Side chains at the interface of a nanobody and a helix-hairpin-helix protein

Our target came from a gammaproteobacterial helix-hairpin-helix DNA-binding motif class 1 domain-containing protein: MAGTVKKRAKVKNTSSLETIEGVGPKRRQMLLKYMGGLQGLRNASVEEIAKVPGISQGLAEKIFWSLKH

Our starting binder was a nanobody of 126 residues: EVQLVESGGGLVQPGGSLRLSCAASGRTSSIQAMAWYRQAPGKGRELVAGILGSGFPHYADSVKGRFTISRDNAKNTLYLQMNSLRPEDTAVYYCAAWVYYRAGGRPLVYVEPDYWGQGTLVTVSS

In silico complex, binder last:
């Protein structure tokens, strides 16, 4: 129950994806496509992010931390 | 269930050093990532440093070069070595952890930490 409430927290920081070094419009589009939108990307593990074409392990780690709050 | 207990906070002069510890117990093998957060009086809680299960660290810009996050997997303990402390580093420091959950067979991680410690107070004052 507590986890469900946290999962439903307001969607914030939509613009934070645009500020990540190495994530331009093309990579942003791919990330959102493969993860099923911004919510899917926010809840993605590093391993899932790293599966997206054009996303290195190092970039996936940067994305992961940039989306945690 | 995971339990997190911080220690090592205290009073230190500007320019001093402290090492914080966070002992993890319970289902610690499920931990995907850990972090230190801090909350100064009258402010929101902010991410200070994070570390992945791989050991790869992440730092907020305000602490880069001064703080070092590390983890001892054998002891299930997270550390924050804080050097060159400044009055603006004064805050309650919290240990935090994320675990995987599954949806459709995929290992996922919530935006906010799943577990928090009670906090340890760090005061940097002349």
């Amino acid at each position: 129950m507590a986890g469900t409430v946290k999962k439903r927290a307001k969607v914030k920081n939509t613009s934070s994806l645009e500020t990540i070094e190495g994530v331009g419009p093309k990579r942003r589009q791919m990330l959102l496509k493969y993860m099923g939108g911004l919510q899917g990307l926010r809840n993605a593990s590093v391993e899932e992010i790293a599966k997206v074409p054009g996303i290195s392990q190092g970039l996936a780690e940067k994305i992961f931390w940039s989306l945690k709050h | 269930e995971v339990q997190l207990v911080e220690s090592g906070g205290g009073l230190v002069q500007p320019g001093g050093s402290l090492r914080l510890s966070c002992a993890a117990s319970g289902r610690t093998s499920s931990i995907q990532a850990m972090a230190w957060y801090r909350q100064a009086p009258g402010k929101g809680r902010e991410l200070v440093a994070g570390i992945l299960g791989s050991g790869f660290p992440h730092y907020a810009d305000s602490v880069k070069g001064r703080f070092t996050i590390s983890r001892d997997n054998a002891k299930n303990t997270l550390y924050l070595q804080m050097n060159s402390l400044r009055p603006e580093d004064t805050a309650v420091y919290y240990c935090a952890a994320w675990v995987y959950y599954r949806a459709g067979g995929r290992p996922l991680v919530y935006v906010e930490p799943d577990y928090w410690g009670q906090g340890t107070l760090v005061t940097v004052s002349s």

The site covered two mostly helical stretches of the target, Arg42 to Glu48 and Gly58 to His69. The binder's CDR1 and CDR2 gathered around the target's Phe64 and Trp65, while CDR3 reached both stretches. Numbering runs sequentially along each chain and follows no antibody scheme. Nothing was measured: every structure and change in binding was a computer prediction. Each design was built on the best so far, the baseline, and compared with it.

We begin with Tyr101→Pro in CDR3, where the tyrosine hydrogen-bonded to the target's Asn43. The mutation made predicted binding far weaker. The binder could no longer be placed reliably, so there were no contacts to read. Proline may have distorted the loop as well as removing that bond.

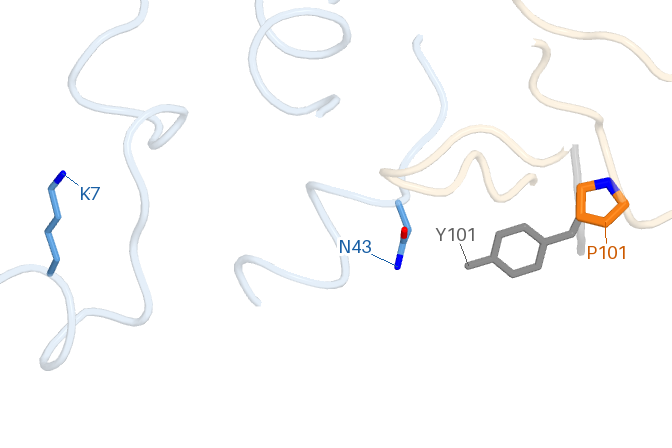
Tyr101→Pro near target Lys7 and Asn43, with the old side chain gray, the new one orange and target residues blue. Only one of the repeated predictions is pictured each time, with dashes for its possible hydrogen bonds; a bond that most other predictions lack is treated as absent in the text.

Pro107→Leu changed a CDR3 residue whose backbone hydrogen-bonded to the target's Ser45. The predicted call: no real difference. Leucine only grazed target Ser45 and Glu48, and the binder's Val109 lost its backbone bond to target Lys68, apparently at little cost. Proline stayed.

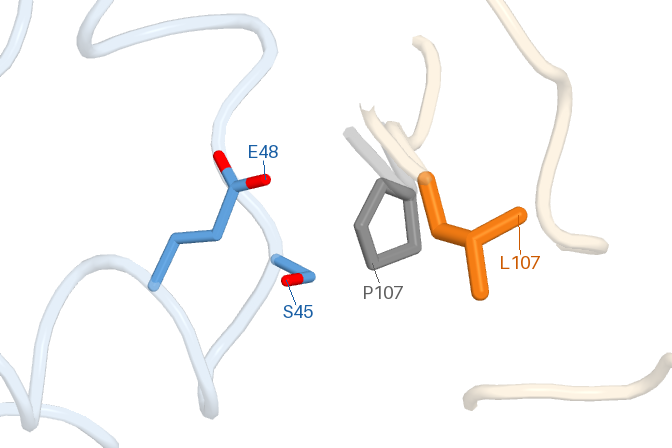
Pro107→Leu beside target Ser45 and Glu48.

Tyr101→Asp came with Tyr110→Gly, both in CDR3. The first tyrosine bonded to target Asn43, the second through its backbone to target Lys68. The target was predicted to find this design a looser partner. Glycine kept its bond, but aspartate made no lasting contact, and the binder's Tyr100, Leu108 and Val109 lost interactions with target Glu47, Asn43 and Lys68, respectively. Either mutation could have unsettled the loop.

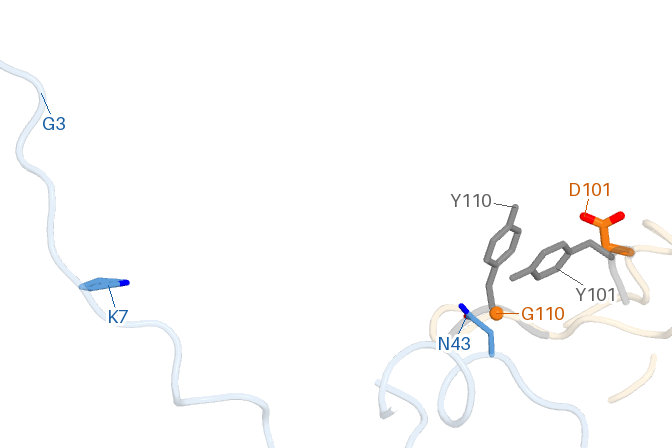
Tyr101→Asp and Tyr110→Gly with target Gly3, Lys7 and Asn43.

Tyr110→Arg revisited the position whose backbone held target Lys68. With arginine there, predicted binding improved, and this became the baseline. The backbone bond persisted and nothing new appeared, so the contacts did not explain the gain.

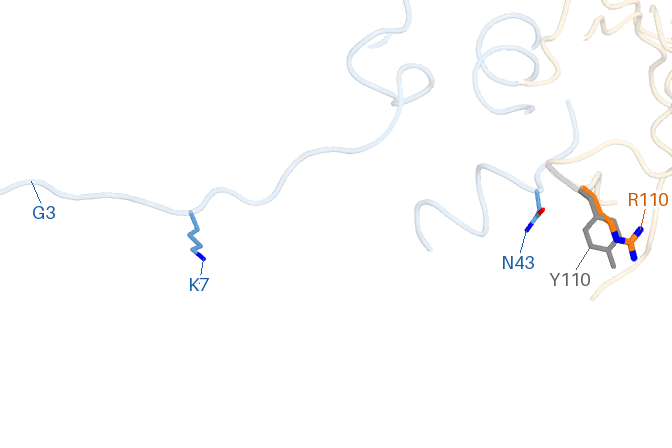
Tyr110→Arg with target Gly3, Lys7 and Asn43.

Next came Val109→Tyr with Arg110→Asp. The valine paired backbone to backbone with target Asn43 and nestled against Ser45 and Phe64, and both binder residues made backbone bonds to target Lys68. Together the mutations made computed binding far weaker, and no trustworthy arrangement of the complex emerged. The ring may have been too bulky, or the reversed charge unwelcome.

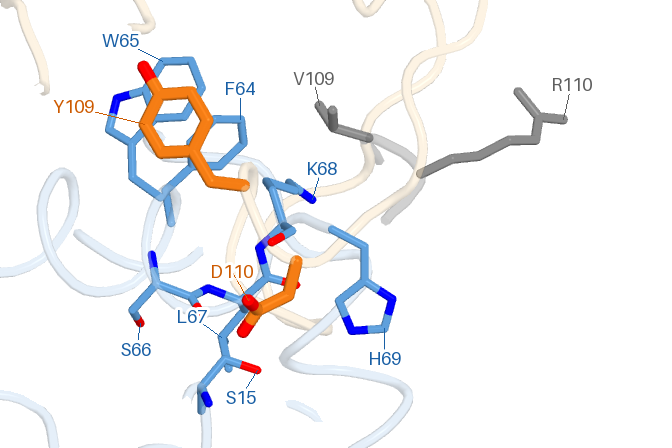
Val109→Tyr and Arg110→Asp laid onto the baseline's pose, near target Phe64, Trp65, Lys68 and His69.

Val109→Asn put a polar amide where valine met target Asn43, Ser45, Phe64 and Lys68. The computed call: worse. Asparagine kept all those contacts, though the binder's framework Tyr37 lost a hydrogen bond to the backbone of target His69. An amide is costly to pull out of water, and it probably suited the target's phenylalanine less well than valine had.

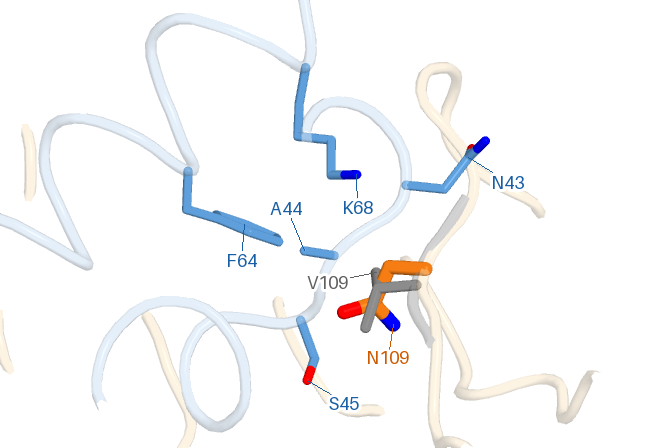
Val109→Asn among target Asn43, Ser45, Phe64 and Lys68.

Pro107→Leu was then made on the Arg110 baseline, where the proline's backbone still bonded to target Ser45. The prediction gave the target an essentially unchanged partner. Leucine's backbone bonded to both Ser45 and Glu48 of the target, but perhaps the loss of proline's rigidity offset the addition. It was not kept.

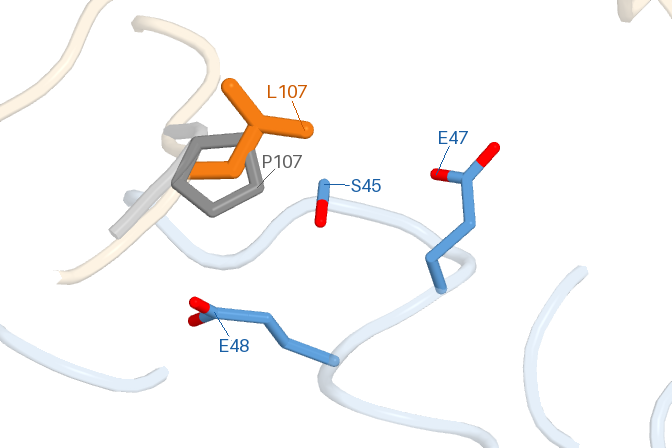
Pro107→Leu with target Ser45, Glu47 and Glu48.

Pro57→Gln took us to CDR2, and to a residue with no stable target contact. With this mutation, modelled binding improved, and Gln57 joined Arg110 in the baseline. Glutamine made no stable contact either, but its neighbours gained some: Ser54 hydrogen-bonded to target Glu61, and Phe56 settled against target Lys62 and Trp65. Releasing proline's backbone constraint plausibly let the loop fit the helix more closely.

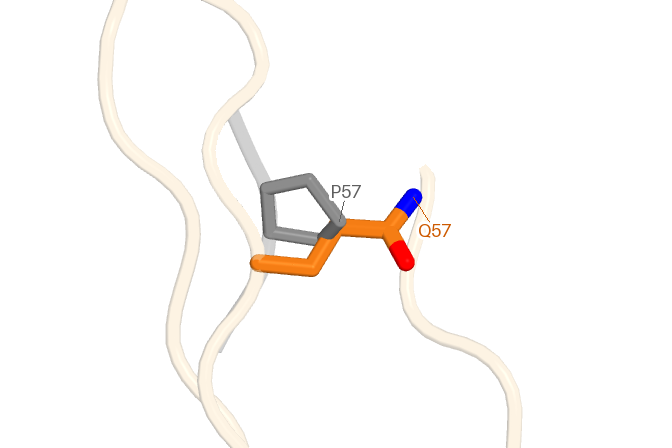
Pro57→Gln, with no target residue near enough to draw.

Tyr101→Lys was paired with Val109→Ala. By now the tyrosine only brushed target Asn43, while valine still met target Asn43, Ser45, Phe64 and Lys68. The pair made predicted binding far weaker. Lysine found no steady partner, alanine retained valine's contacts, and the binder's Pro107 gained contact with target Glu48. That hardly explained so large a drop, though thinner packing or lost loop support may have contributed.

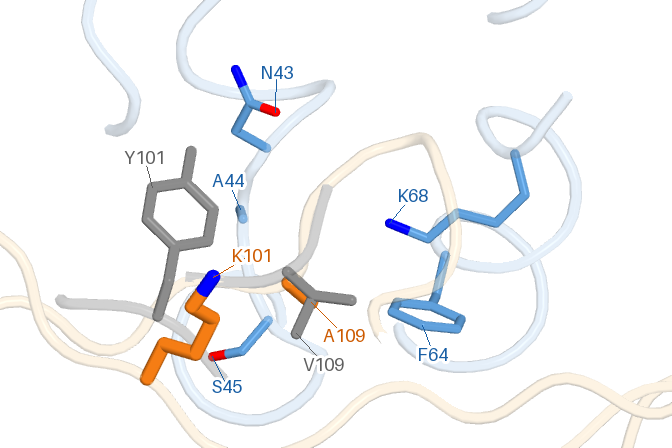
Tyr101→Lys and Val109→Ala with target Asn43, Ser45, Phe64 and Lys68.

Pro107→Leu returned with Gln57 in place, again at the backbone link to target Ser45. The modelled call: about the same. Leucine's backbone bonded to target Ser45 and Glu48, and the binder's Arg106 leaned against that glutamate. Backbone bonds need no particular side chain, which may explain the tolerance. The baseline stood.

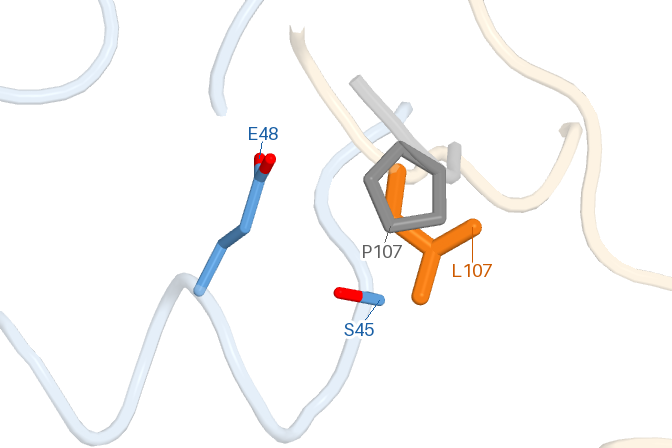
Pro107→Leu next to target Ser45 and Glu48.

Gly50→Ala added a methyl group in CDR2, where glycine lay just within reach of target Trp65. The target was predicted to find this a far looser partner. Alanine pressed against the tryptophan, but the binder's Ala33 and Ala35 lost contact with it, and Ala33 also left target Phe64. New packing, from binder Gln32 to target Phe64 and binder Val109 to target Lys68, did not compensate. Glycine had probably left the room that the tryptophan needed to sit against CDR1.

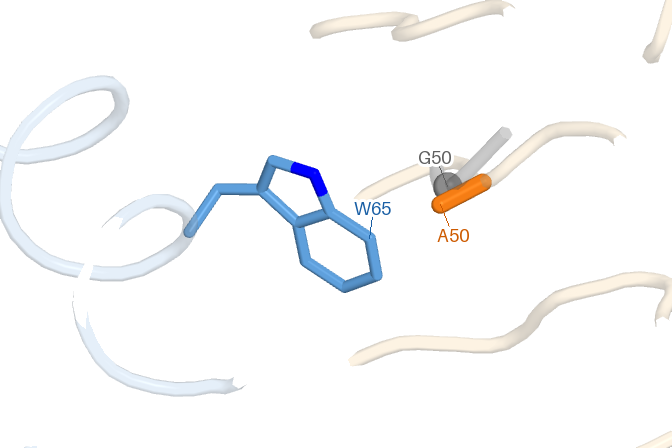
Gly50→Ala beside target Trp65.

Ser29→Phe, at a CDR1 position without steady target contact, was combined with Pro107→Leu, at the backbone bond to target Ser45. With both, computed binding held steady, and the baseline stayed put. Phenylalanine found no partner, leucine's backbone bonded to target Ser45 and Glu48, and the binder's Arg106 again rested on that glutamate. Both positions seemed to tolerate a larger side chain.

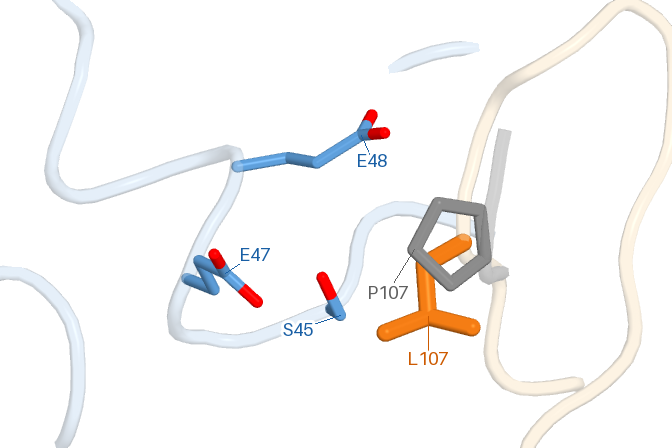
Pro107→Leu near target Ser45, Glu47 and Glu48.

Arg106→Ser replaced the CDR3 arginine that formed a salt bridge with target Glu48. This made predicted binding weaker. Serine had no lasting contact with the target, so the likely cost was giving up the glutamate with nothing in exchange.

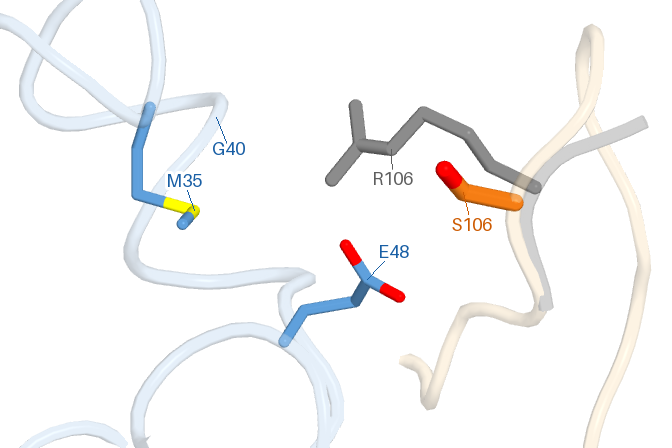
Arg106→Ser with target Met35, Gly40 and Glu48.

Met34→Tyr altered a CDR1 residue that only skimmed target Trp65. The predicted call: no appreciable difference. Tyrosine touched it just as lightly, suggesting that this side chain contributed little to the interface. Methionine remained.

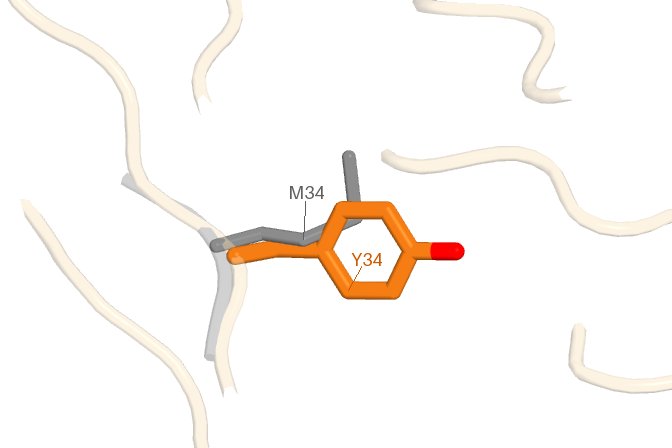
Met34→Tyr, with no target residue close enough to show.

Ser29→Phe then came with Gln32→Ala, at CDR1 positions that had no steady hold on the target. The prediction gave the target a tighter partner, and both mutations entered the baseline. Neither new residue made a stable contact, but in CDR3, Tyr100 gained packing against target Glu47, and Pro107 against target Glu48. The effect looked indirect. Phe29 had brought no gain alongside Leu107, hinting at a role for Ala32, but that mutation was never tested alone.

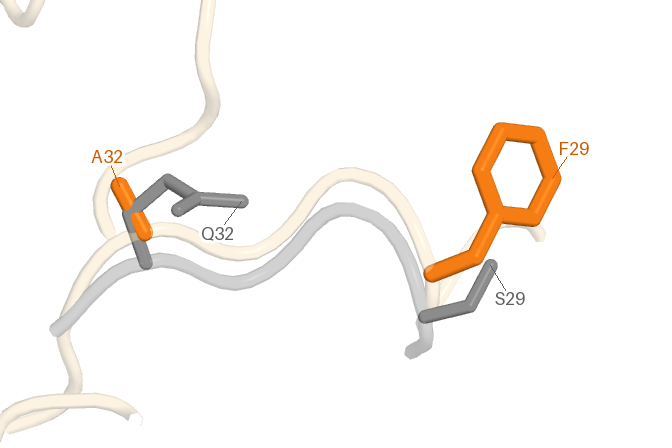
Ser29→Phe and Gln32→Ala, with no target residue within drawing distance.

Val109→Ile added one carbon to the residue lying against target Ser45 and Phe64 and bonded to target Asn43 and Lys68. With isoleucine, modelled binding weakened. Its packing and the Asn43 pairing survived, but the Lys68 bond went, as did the contact between binder Pro107 and target Glu48. Even this much extra bulk may have nudged the loop out of place.

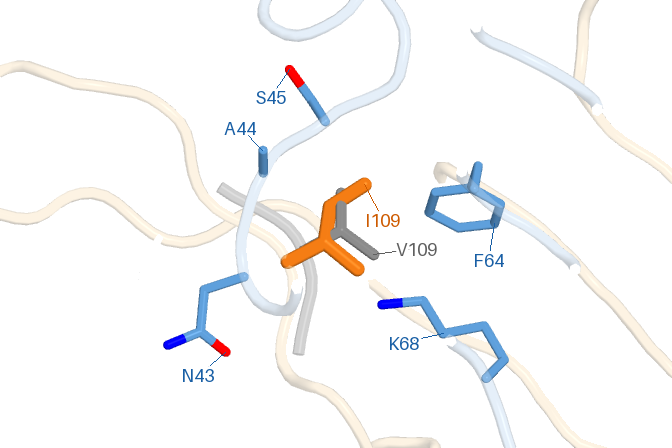
Val109→Ile among target Asn43, Ser45, Phe64 and Lys68.

Trp98→Gln and Tyr100→His changed two CDR3 aromatics. The tryptophan lay against target Trp65 and Lys68, while the tyrosine rested on target Ser45 and Glu47 and hydrogen-bonded to the latter. The pair made expected binding far weaker. Glutamine kept only Lys68, histidine merely grazed Ser45, and the binder's Val109 lost its bond to target Lys68. Smaller side chains probably could not span this surface, though their separate effects were unknown.

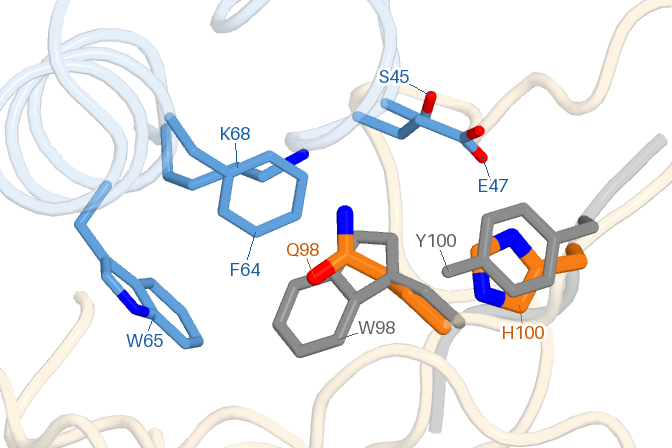
Trp98→Gln and Tyr100→His with target Ser45, Glu47, Trp65 and Lys68.

Leu52→Thr in CDR2 was combined with Arg106→Thr in CDR3. The leucine touched target Val46, Glu61, Phe64 and Trp65, and the arginine made the salt bridge to target Glu48. The computed call: better, and both were kept. Thr52 gave up Val46 but held the others and added a hydrogen bond to Glu61. Thr106 traded the salt bridge for packing against Glu48, which the binder's Pro107 lost. Threonine offers both a hydroxyl and a methyl, which may have suited position 52, between an acid and aromatic rings, but neither mutation could be credited alone.

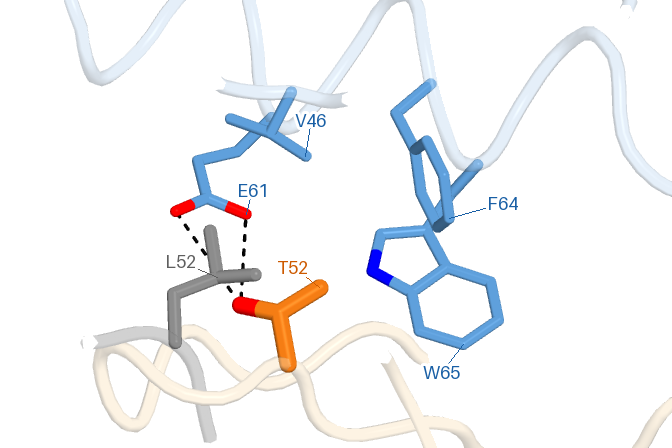
Leu52→Thr with target Val46, Glu61, Phe64 and Trp65.

That design was the best overall, with a confidently modelled interface and far better predicted binding than the start. It carried Ser29→Phe, Gln32→Ala, Leu52→Thr, Pro57→Gln, Arg106→Thr and Tyr110→Arg: EVQLVESGGGLVQPGGSLRLSCAASGRTFSIAAMAWYRQAPGKGRELVAGITGSGFQHYADSVKGRFTISRDNAKNTLYLQMNSLRPEDTAVYYCAAWVYYRAGGTPLVRVEPDYWGQGTLVTVSS

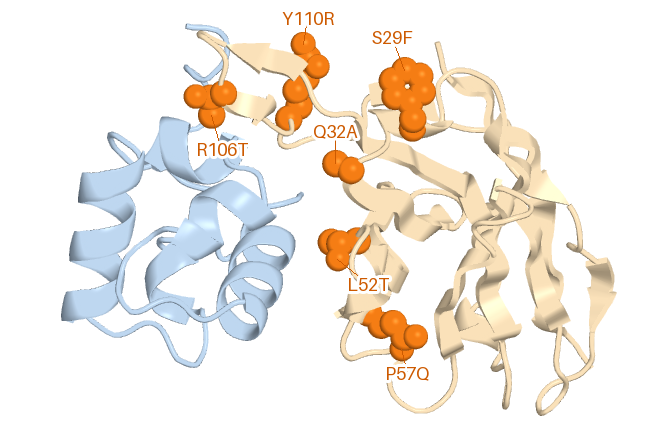
The final complex, with the target pale blue, the binder pale orange and side chains that differ from the start as orange spheres.

So what did this target want? Around its Phe64 and Trp65, the predictions favored small binder residues, Ala33, Ala35 and Gly50, bordered by the larger Leu47, Phe56, His58 and Trp98. At the target's Glu61, they favored designs offering hydroxyls from Thr52 and Ser54, with glutamine rather than proline at binder position 57.

In CDR3, they favored tyrosines at 100 and 101, arginine at 110, and a compact, nonpolar valine at 109, with its backbone bonded to target Asn43 and Lys68. Position 106 seemed to need a side chain that engaged target Glu48, whether by charge or by packing, while 107 accepted proline or leucine. The predictions argued against even a methyl at 50, proline at 101, serine at 106, a larger or polar residue at 109, and shrinking Trp98 and Tyr100 together.